# Nanobody mutations against a nucleotidyltransferase domain protein

Target, a nucleotidyltransferase domain protein from Coriobacteriia: MGDTVVSLAQLEDELKRLVGKYHAQAAYLFGSYARSEAHPDSDLDVLIVGGPDFHAPNVFAIAEELHLRFQKPVDVYEIREIERESLFYGSVMRDRLRVAWSKTTPTASPPSGAWDLSSSLMCENTG

Starting nanobody, numbered sequentially along the chain: QVQLQESGGGLVQAGGSLRLSCAAAGRTSSIRNMGWFRQAPGKEREFVGTMRLRRGITYYADSVKGRFIISRDNAKNTVYLQMNSLKPEDTAVYYCAAHESFRSPYSPPDYWGQGTQVTVSS

Folding the sequences together gives this model.
């Protein structure tokens, strides 16, 4: 557990790397980091828009890498895993701050995974 | 230093229901996920489902989706597995499992319970 707040620049750099590594389309912050209200004990709350090439269990891999890098509690969600009619979905959509996206990765071969979730929704970041 | 204790296993006829409980003791505030694995005779231990405790979001293996429901009682540090529409292939030892770090549901848990037997007769 770190005793500082992670800067937006550090988060942008790492999330750009992870979006590329795991073949996601975009990453957003939400919660206290997105509102500029984070404390050293605050969770890093991250929303991933995965797209068709994203292997859904990789939200857990992203969370682990963020935790290892920044020593913070981390919650990572892929947008299709959140019930669209829930209060949580509404809260996330109101607070979200886009910090990374893929400009040039239309498709990639995902590794095989235990979940076999299909991500057929495209560009779920606000519309 | 977390201890997990399962209860609620037993013998049930196909189509029936059982509810398993997993009580956590010790430094339970460090636990981020609690869930369930099972191991049938002669087979490898397999993932059943997990709950991400902060927001209560659940994930299930395809073989149990729609039939099994994970819930919790935060006041008692207890997670439940409600098993409905049970089939003979659900016969297994069911293990409660917990993680302190956020990882894939198939990754090794940080803590295991001792297991409770569920037997579904046809």
């Amino acid at each position: 557990m770190g005793d500082t707040v992670v800067s937006l620049a550090q988060l942008e750099d790492e999330l750009k790397r992870l979006v590329g590594k795991y073949h996601a389309q975009a990453a957003y912050l939400f919660g206290s980091y997105a509102r500029s209200e984070a404390h050293p004990d605050s969770d890093l709350d991250v929303l991933i828009v995965g797209g068709p090439d994203f292997h859904a269990p990789n939200v857990f891999a992203i969370a682990e890498e963020l935790h290892l890098r920044f020593q913070k509690p981390v919650d990572v969600y892929e947008i299709r895993e959140i019930e669209r009619e829930s209060l949580f979905y509404g809260s996330v959509m109101r607070d979200r701050l886009r910090v990374a996206w893929s400009k040039t990765t239309p498709t990639a071969s995902p590794p095989s995974g235990a979940w076999d979730l299909s991500s057929s929704l495209m560009c779920e970041n606000t519309g | 230093q977390v201890q997990l204790q399962e209860s609620g296993g037993g013998l049930v006829q196909a189509g029936g229901s059982l509810r398993l409980s997993c009580a956590a003791a010790g430094r339970t505030s460090s636990i981020r996920n609690m869930g369930w694995f099972r191991q049938a005779p002669g087979k490898e231990r397999e993932f059943v489902g997990t709950m991400r405790l902060r927001r209560g979001i659940t994930y299930y293996a395809d073989s149990v989706k729609g039939r099994f429901i994970i819930s919790r009682d935060n006041a008692k540090n207890t997670v439940y597995l409600q098993m409905n529409s049970l089939k003979p292939e659900d016969t297994a030892v069911y293990y409660c499992a917990a993680h302190e770090s956020f990882r894939s549901p198939y990754s090794p848990p940080d803590y295991w319970g001792q297991g409770t037997q569920v037997t579904v007769s046809s």

All structures and binding effects here are computed, not measured.

## CDR2 and the neighboring loops

Problem: Is R55I+I57K+E100L expected to increase the nanobody's affinity for the target?

Solution: Yes, an increase is expected, and this mutant becomes the best design so far. In CDR2, Ile55 keeps the old arginine's packing against target Tyr77 and Phe88 and adds Glu81. Lys57 gives up the old isoleucine's contacts with those rings and only grazes Glu81. Position 100 in CDR3 has no lasting contact either way. The binder shifts, bringing its Arg54 onto both rings and away from target Asp43. No single mutation can take the credit.

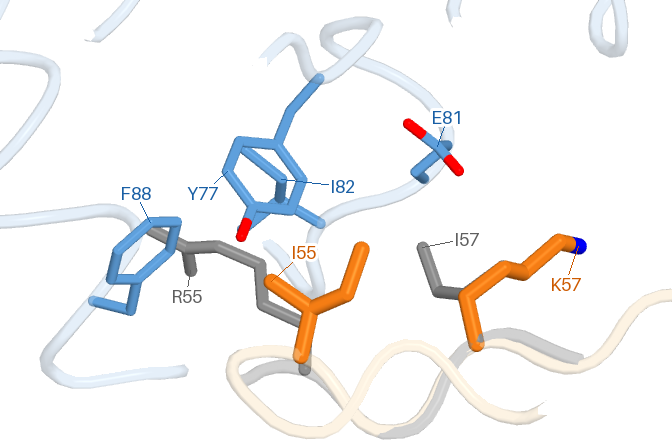
R55I+I57K near target Tyr77, Glu81 and Phe88, with the old binder overlaid on the new pose, old side chains gray, new ones orange and target residues blue. Each close-up shows one of several predicted models, with close polar atoms joined by dashes; only those that persist from model to model count as bonds in the text.

Problem: What happens to binding if R32L+Y59L+F102E is introduced?

Solution: Predicted binding falls sharply, and the mutant cannot be placed reliably on the target. Binder Arg32 in CDR1 had formed salt bridges with target Asp43 and Asp75, and Tyr59 in CDR2 had touched Phe60 and hydrogen-bonded to Glu81. Leucine can make neither polar interaction. Glu102 in CDR3 also brings a charge where phenylalanine lay against the target's nonpolar Val59, Phe60 and Ala63. Any of these could matter.

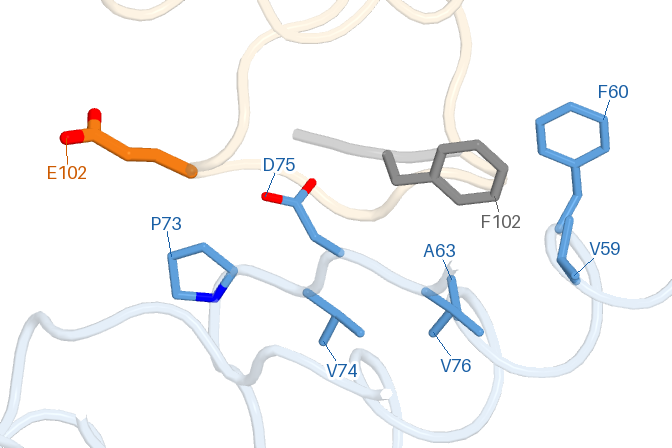
F102E overlaid on the earlier pose, near target Val59, Phe60, Ala63 and Val74.

Problem: Is binding lost with R52I+R54S+S104A?

Solution: Yes, predicted binding declines steeply, and no dependable pose emerges. Binder Arg52 had paired with target Glu81, and Arg54 with Asp45 and Asp75, while Ser104 in CDR3 only brushed the surface. Removing two CDR2 arginines that face acidic residues is the likeliest cause.

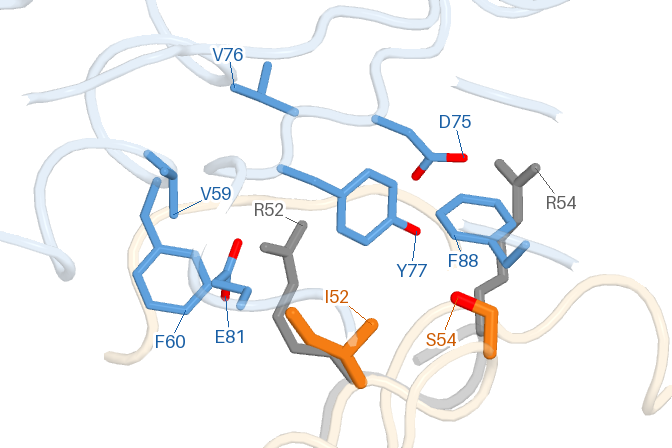
R52I+R54S overlaid on the earlier pose, near target Asp75, Tyr77, Glu81 and Phe88.

Problem: Is R52I alone expected to increase affinity?

Solution: No, a decrease is expected. Binder Arg52 had hydrogen-bonded to the backbone of target Val76, rested against Tyr77 and paired with Glu81. Isoleucine trades all this for contact with Phe60, and binder Phe102 loses its backbone hydrogen bond to target Val74. The site appears to need arginine's reach and polar tip.

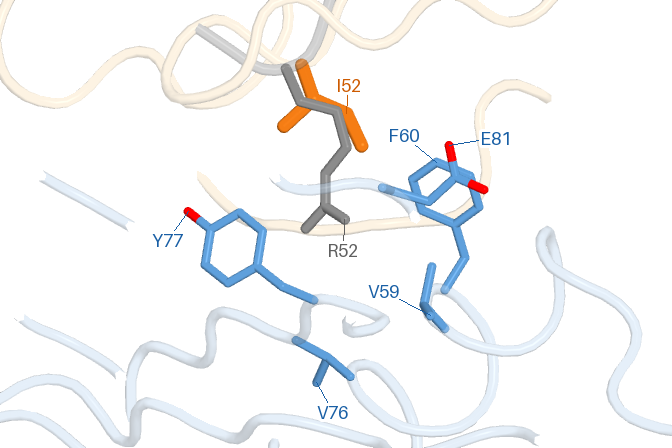
R52I near target Phe60, Val76, Tyr77 and Glu81.

Problem: What happens to binding with I55F+Y59K+S104K?

Solution: Binding is predicted to drop greatly, with no trustworthy placement on the target. Phenylalanine may crowd the space Ile55 filled beside target Tyr77, Glu81 and Phe88. Lys59 removes a ring that lay on target Phe60, and Lys104 adds a charge near that same residue. Their separate effects are unknown.

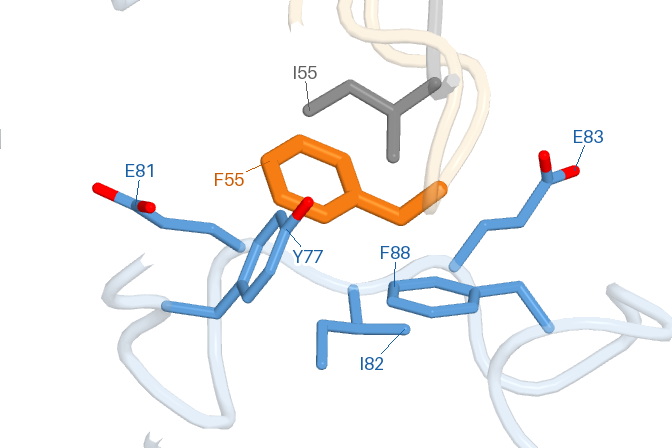
I55F near target Tyr77, Glu81 and Phe88.

Problem: Is binding lost with R32V+R54M+F102W?

Solution: Yes, a large decline is predicted, and the binding pose is uncertain. Valine and methionine cannot replace the binder arginines' salt bridges with target Asp43, Asp45 and Asp75. Tryptophan may also be too large for Phe102's place against target Val59, Phe60 and Ala63.

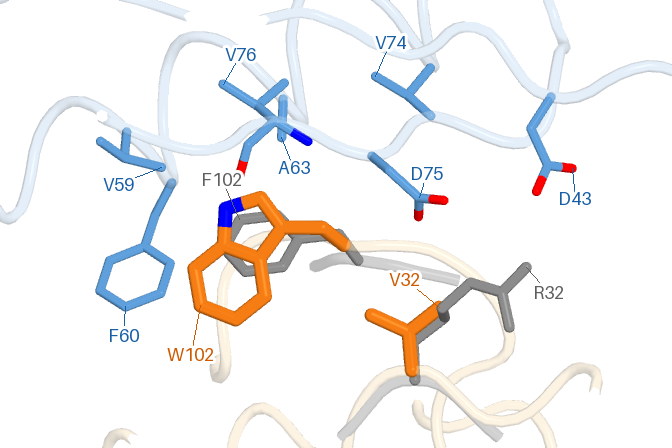
F102W+R32V near target Asp43, Phe60, Ala63 and Asp75.

Problem: Is R54G+F102A+R103H expected to increase affinity?

Solution: No, a large decrease is expected, and the model settles on no reliable complex. Glycine removes the side chain that linked the target's aspartates and aromatic rings, and alanine leaves little to cover target Val59, Phe60 and Ala63. These losses probably outweigh replacing binder Arg103, which only skimmed Phe60.

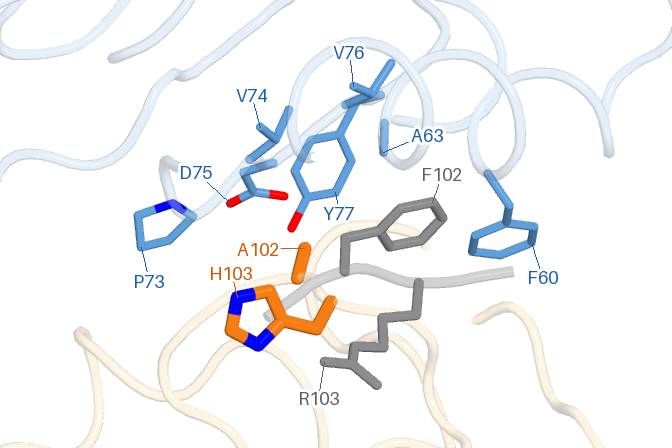
F102A+R103H near target Phe60, Ala63 and Val74.

Problem: What happens to binding with R54L alone?

Solution: Predicted binding decreases. Leucine still lies against target Tyr77 and Phe88 but cannot form the salt bridges with Asp45 and Asp75, and binder Phe102 loses contact with target Ala63. Nonpolar packing alone seems a poor substitute for arginine beside this acidic patch.

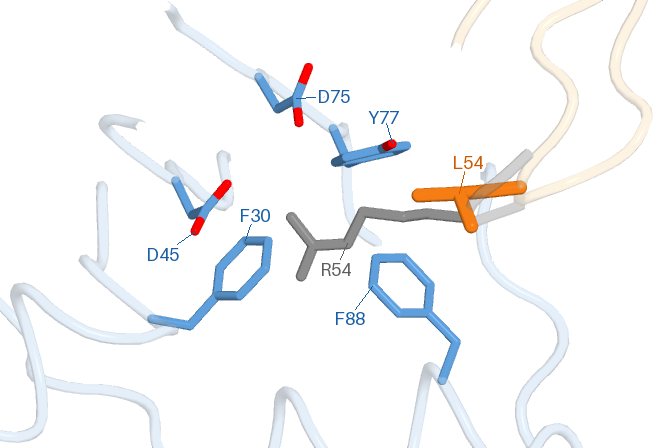
R54L near target Asp45, Asp75, Tyr77 and Phe88.

## CDR3 and the target's helix and strand

Problem: Is binding lost with F102L?

Solution: No, predicted binding is roughly preserved, and the mutation is not carried forward. Leucine keeps the contacts with target Val59, Phe60 and Ala63, adds Val76, and retains the backbone hydrogen bond to Val74. This nonpolar site between helix and strand apparently does not require a ring.

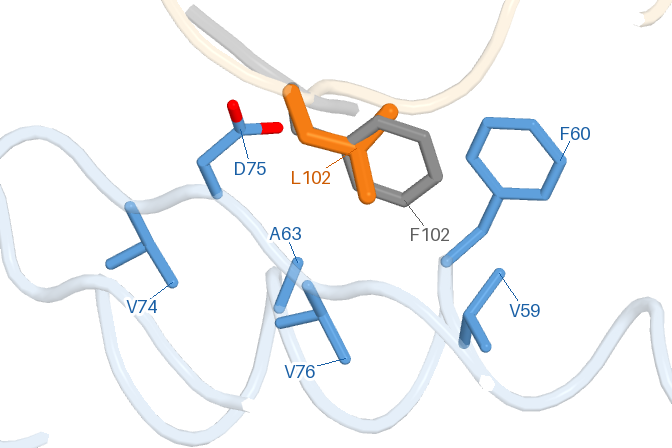
F102L near target Val59, Phe60, Ala63, Val74 and Val76.

Problem: Is S104Y expected to increase affinity?

Solution: Yes, a large increase is expected, making this mutant the best design so far. Serine hardly reached the target's helical Phe60 and Glu64, whereas tyrosine packs against both. Binder Lys57 also gains a salt bridge with target Glu81. The broad ring probably covers helix surface that serine left exposed.

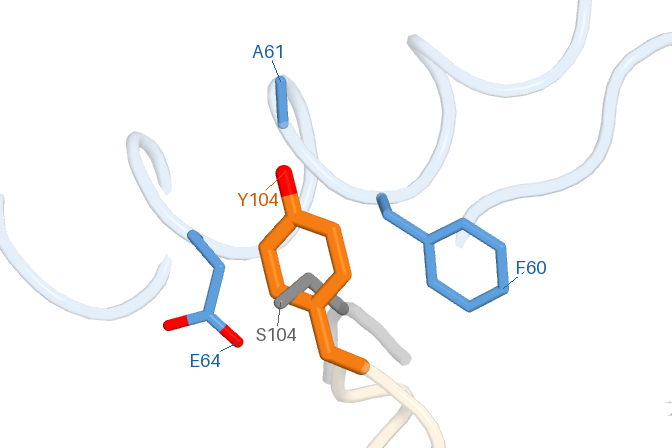
S104Y near target Phe60, Ala61 and Glu64.

Problem: What happens to binding if S101T is introduced?

Solution: Predicted binding falls a long way. Binder Ser101 had touched target Pro73 and hydrogen-bonded to the Val74 backbone, but threonine makes no lasting contact. The pose shifts, and salt bridges break between binder Arg52 and target Asp75, and between binder Arg54 and target Asp45. The extra methyl group may fit poorly with the neighboring side chains present in this design.

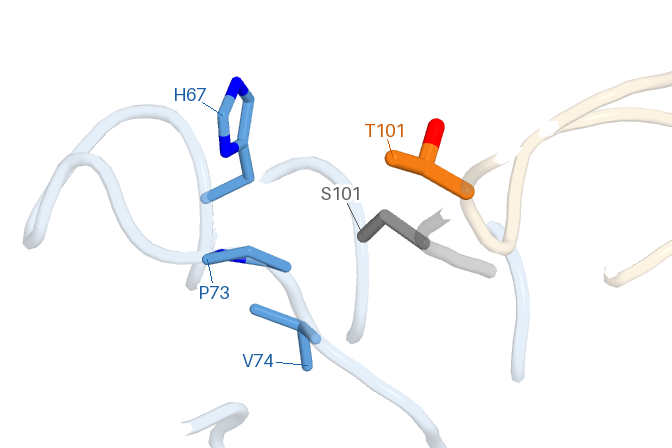
S101T near target His67, Pro73 and Val74.

Problem: Is binding lost with I55L+R103F+P105F?

Solution: Yes, predicted binding declines heavily, and the mutant has no convincing pose. Phe103 cannot keep arginine's salt bridge with target Glu64. Phe105 replaces a proline that touched target Phe60 and may have shaped CDR3, while Leu55 alters the branching beside target Tyr77 and Phe88. The damage cannot be assigned to one mutation.

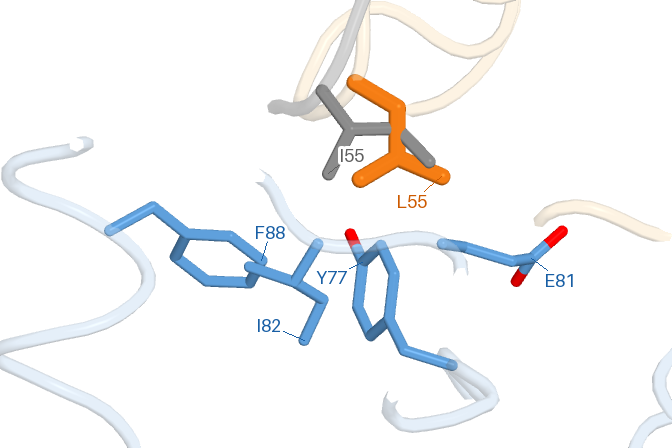
I55L near target Tyr77, Glu81 and Phe88.

## CDR1 and the loops around it

Problem: Is R32Y+R54K+Y104W expected to increase affinity?

Solution: No, a large decrease is expected. Binder Tyr32 hydrogen-bonds to target Asp43 and touches Asp75, but the salt bridges are gone. Lys54 keeps the aromatic contacts without pairing with either Asp45 or Asp75. Trp104 lies on target Phe60 and Ala61 and hydrogen-bonds to Glu64. The pose shifts, separating binder Ser101 from the target and breaking Lys57's salt bridge with target Glu81. The new contacts apparently do not make up for these combined losses.

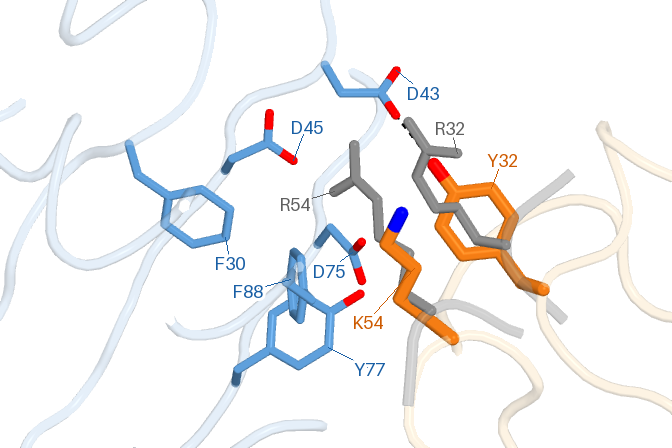
R54K+R32Y near target Asp43, Asp45, Asp75, Tyr77 and Phe88.

Problem: What happens to binding with S30R?

Solution: Predicted binding stays about the same, so the mutation is not kept. Binder Ser30 in CDR1 had no lasting contact, while arginine hydrogen-bonds to the backbone of target Asp41 and forms a salt bridge with Asp43. These bonds may add little because binder Arg32 already engages Asp43.

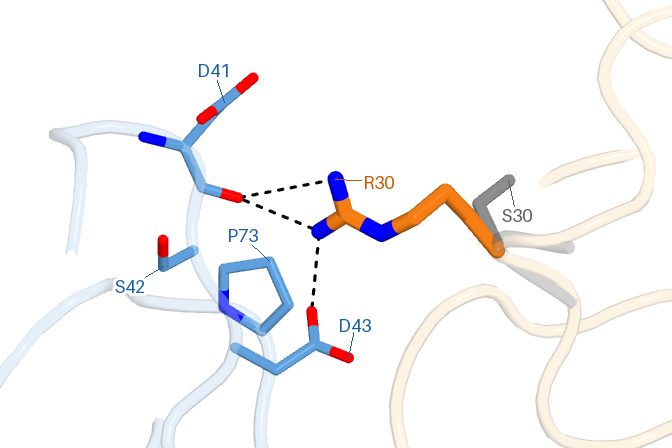
S30R near target Asp41, Ser42 and Asp43.

Problem: Is binding lost with S101T+F102L+Y104S?

Solution: Yes, a large decline is predicted. This time binder Thr101 keeps serine's contacts with target Pro73 and Val74, and Leu102 keeps most of phenylalanine's, losing Val59. Ser104, however, scarcely reaches target Phe60 and Glu64, and binder Arg103 loses its hold on Glu64. Undoing the helpful S104Y is a likely cause, though S101T was also costly alone.

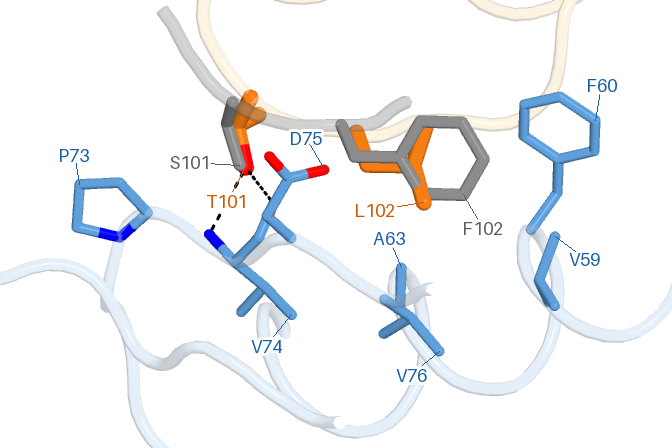
F102L+S101T near target Phe60, Ala63, Pro73 and Val74.

Problem: Is R32K+S101T+F102L expected to increase affinity?

Solution: Yes, an increase is expected, and this mutant becomes the best design so far. Binder Lys32 keeps the salt bridge with target Asp43 and touches Asp75 without pairing with it. Thr101 retains the Pro73 contact and Val74 hydrogen bond and adds His67. Leu102 covers target Phe60, Ala63 and Val76 but not Val59, and binder Tyr104 gains contact with Ala61. Against that, binder Arg54 loses both its salt bridges, so the contacts do not fully explain the gain. The smaller Leu102 may make room for threonine, but no mutant isolates that effect or the role of R32K.

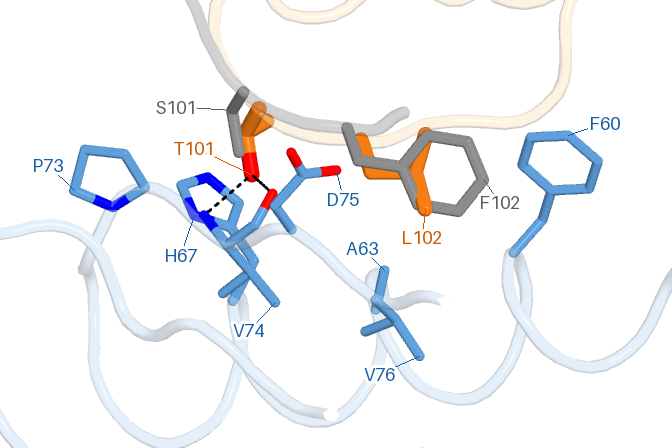
F102L+S101T near target Phe60, Ala63, His67, Pro73 and Val74.

## The whole interface

The best design overall carries R32K+R55I+I57K+E100L+S101T+F102L+S104Y. It is predicted to bind far better than the starting nanobody, with a confidently modelled interface.

Final sequence: QVQLQESGGGLVQAGGSLRLSCAAAGRTSSIKNMGWFRQAPGKEREFVGTMRLRIGKTYYADSVKGRFIISRDNAKNTVYLQMNSLKPEDTAVYYCAAHLTLRYPYSPPDYWGQGTQVTVSS

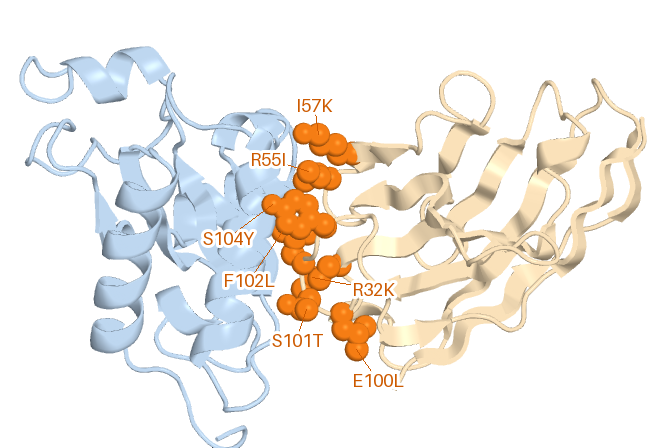
The final complex, with the target pale blue, the binder pale orange and side chains that differ from the start as orange spheres.

The predictions favor a CDR3 that covers the target's helix around Phe60 and holds the strand beside it. Tyrosine at binder position 104 gives the clearest single gain. Position 102 suits leucine or phenylalanine, with its backbone bonded to target Val74. Position 101 suits a small hydroxyl side chain, though threonine helps form a better design only alongside Lys32, Leu102 and Tyr104.

They also favor positive side chains facing the target's acidic residues: lysine or arginine at binder position 32 for Asp43, Arg52 for Asp75 and Glu81, and Lys57 for Glu81. Binder Arg54 and Ile55 cover target Tyr77 and Phe88, and Arg54 is worth keeping even though its salt bridges are absent from the final model. Binder Tyr59 and Pro105 complete the packing on target Phe60, but were changed only in combinations that fared poorly.

The predictions argue against nonpolar replacements for Arg52 or Arg54, shrinking Tyr104 back to serine, and introducing S101T alone. Charged, tiny or very bulky residues at 102 also appear only in poorly performing combinations. An extra salt bridge, as at position 30, does not by itself promise tighter predicted binding.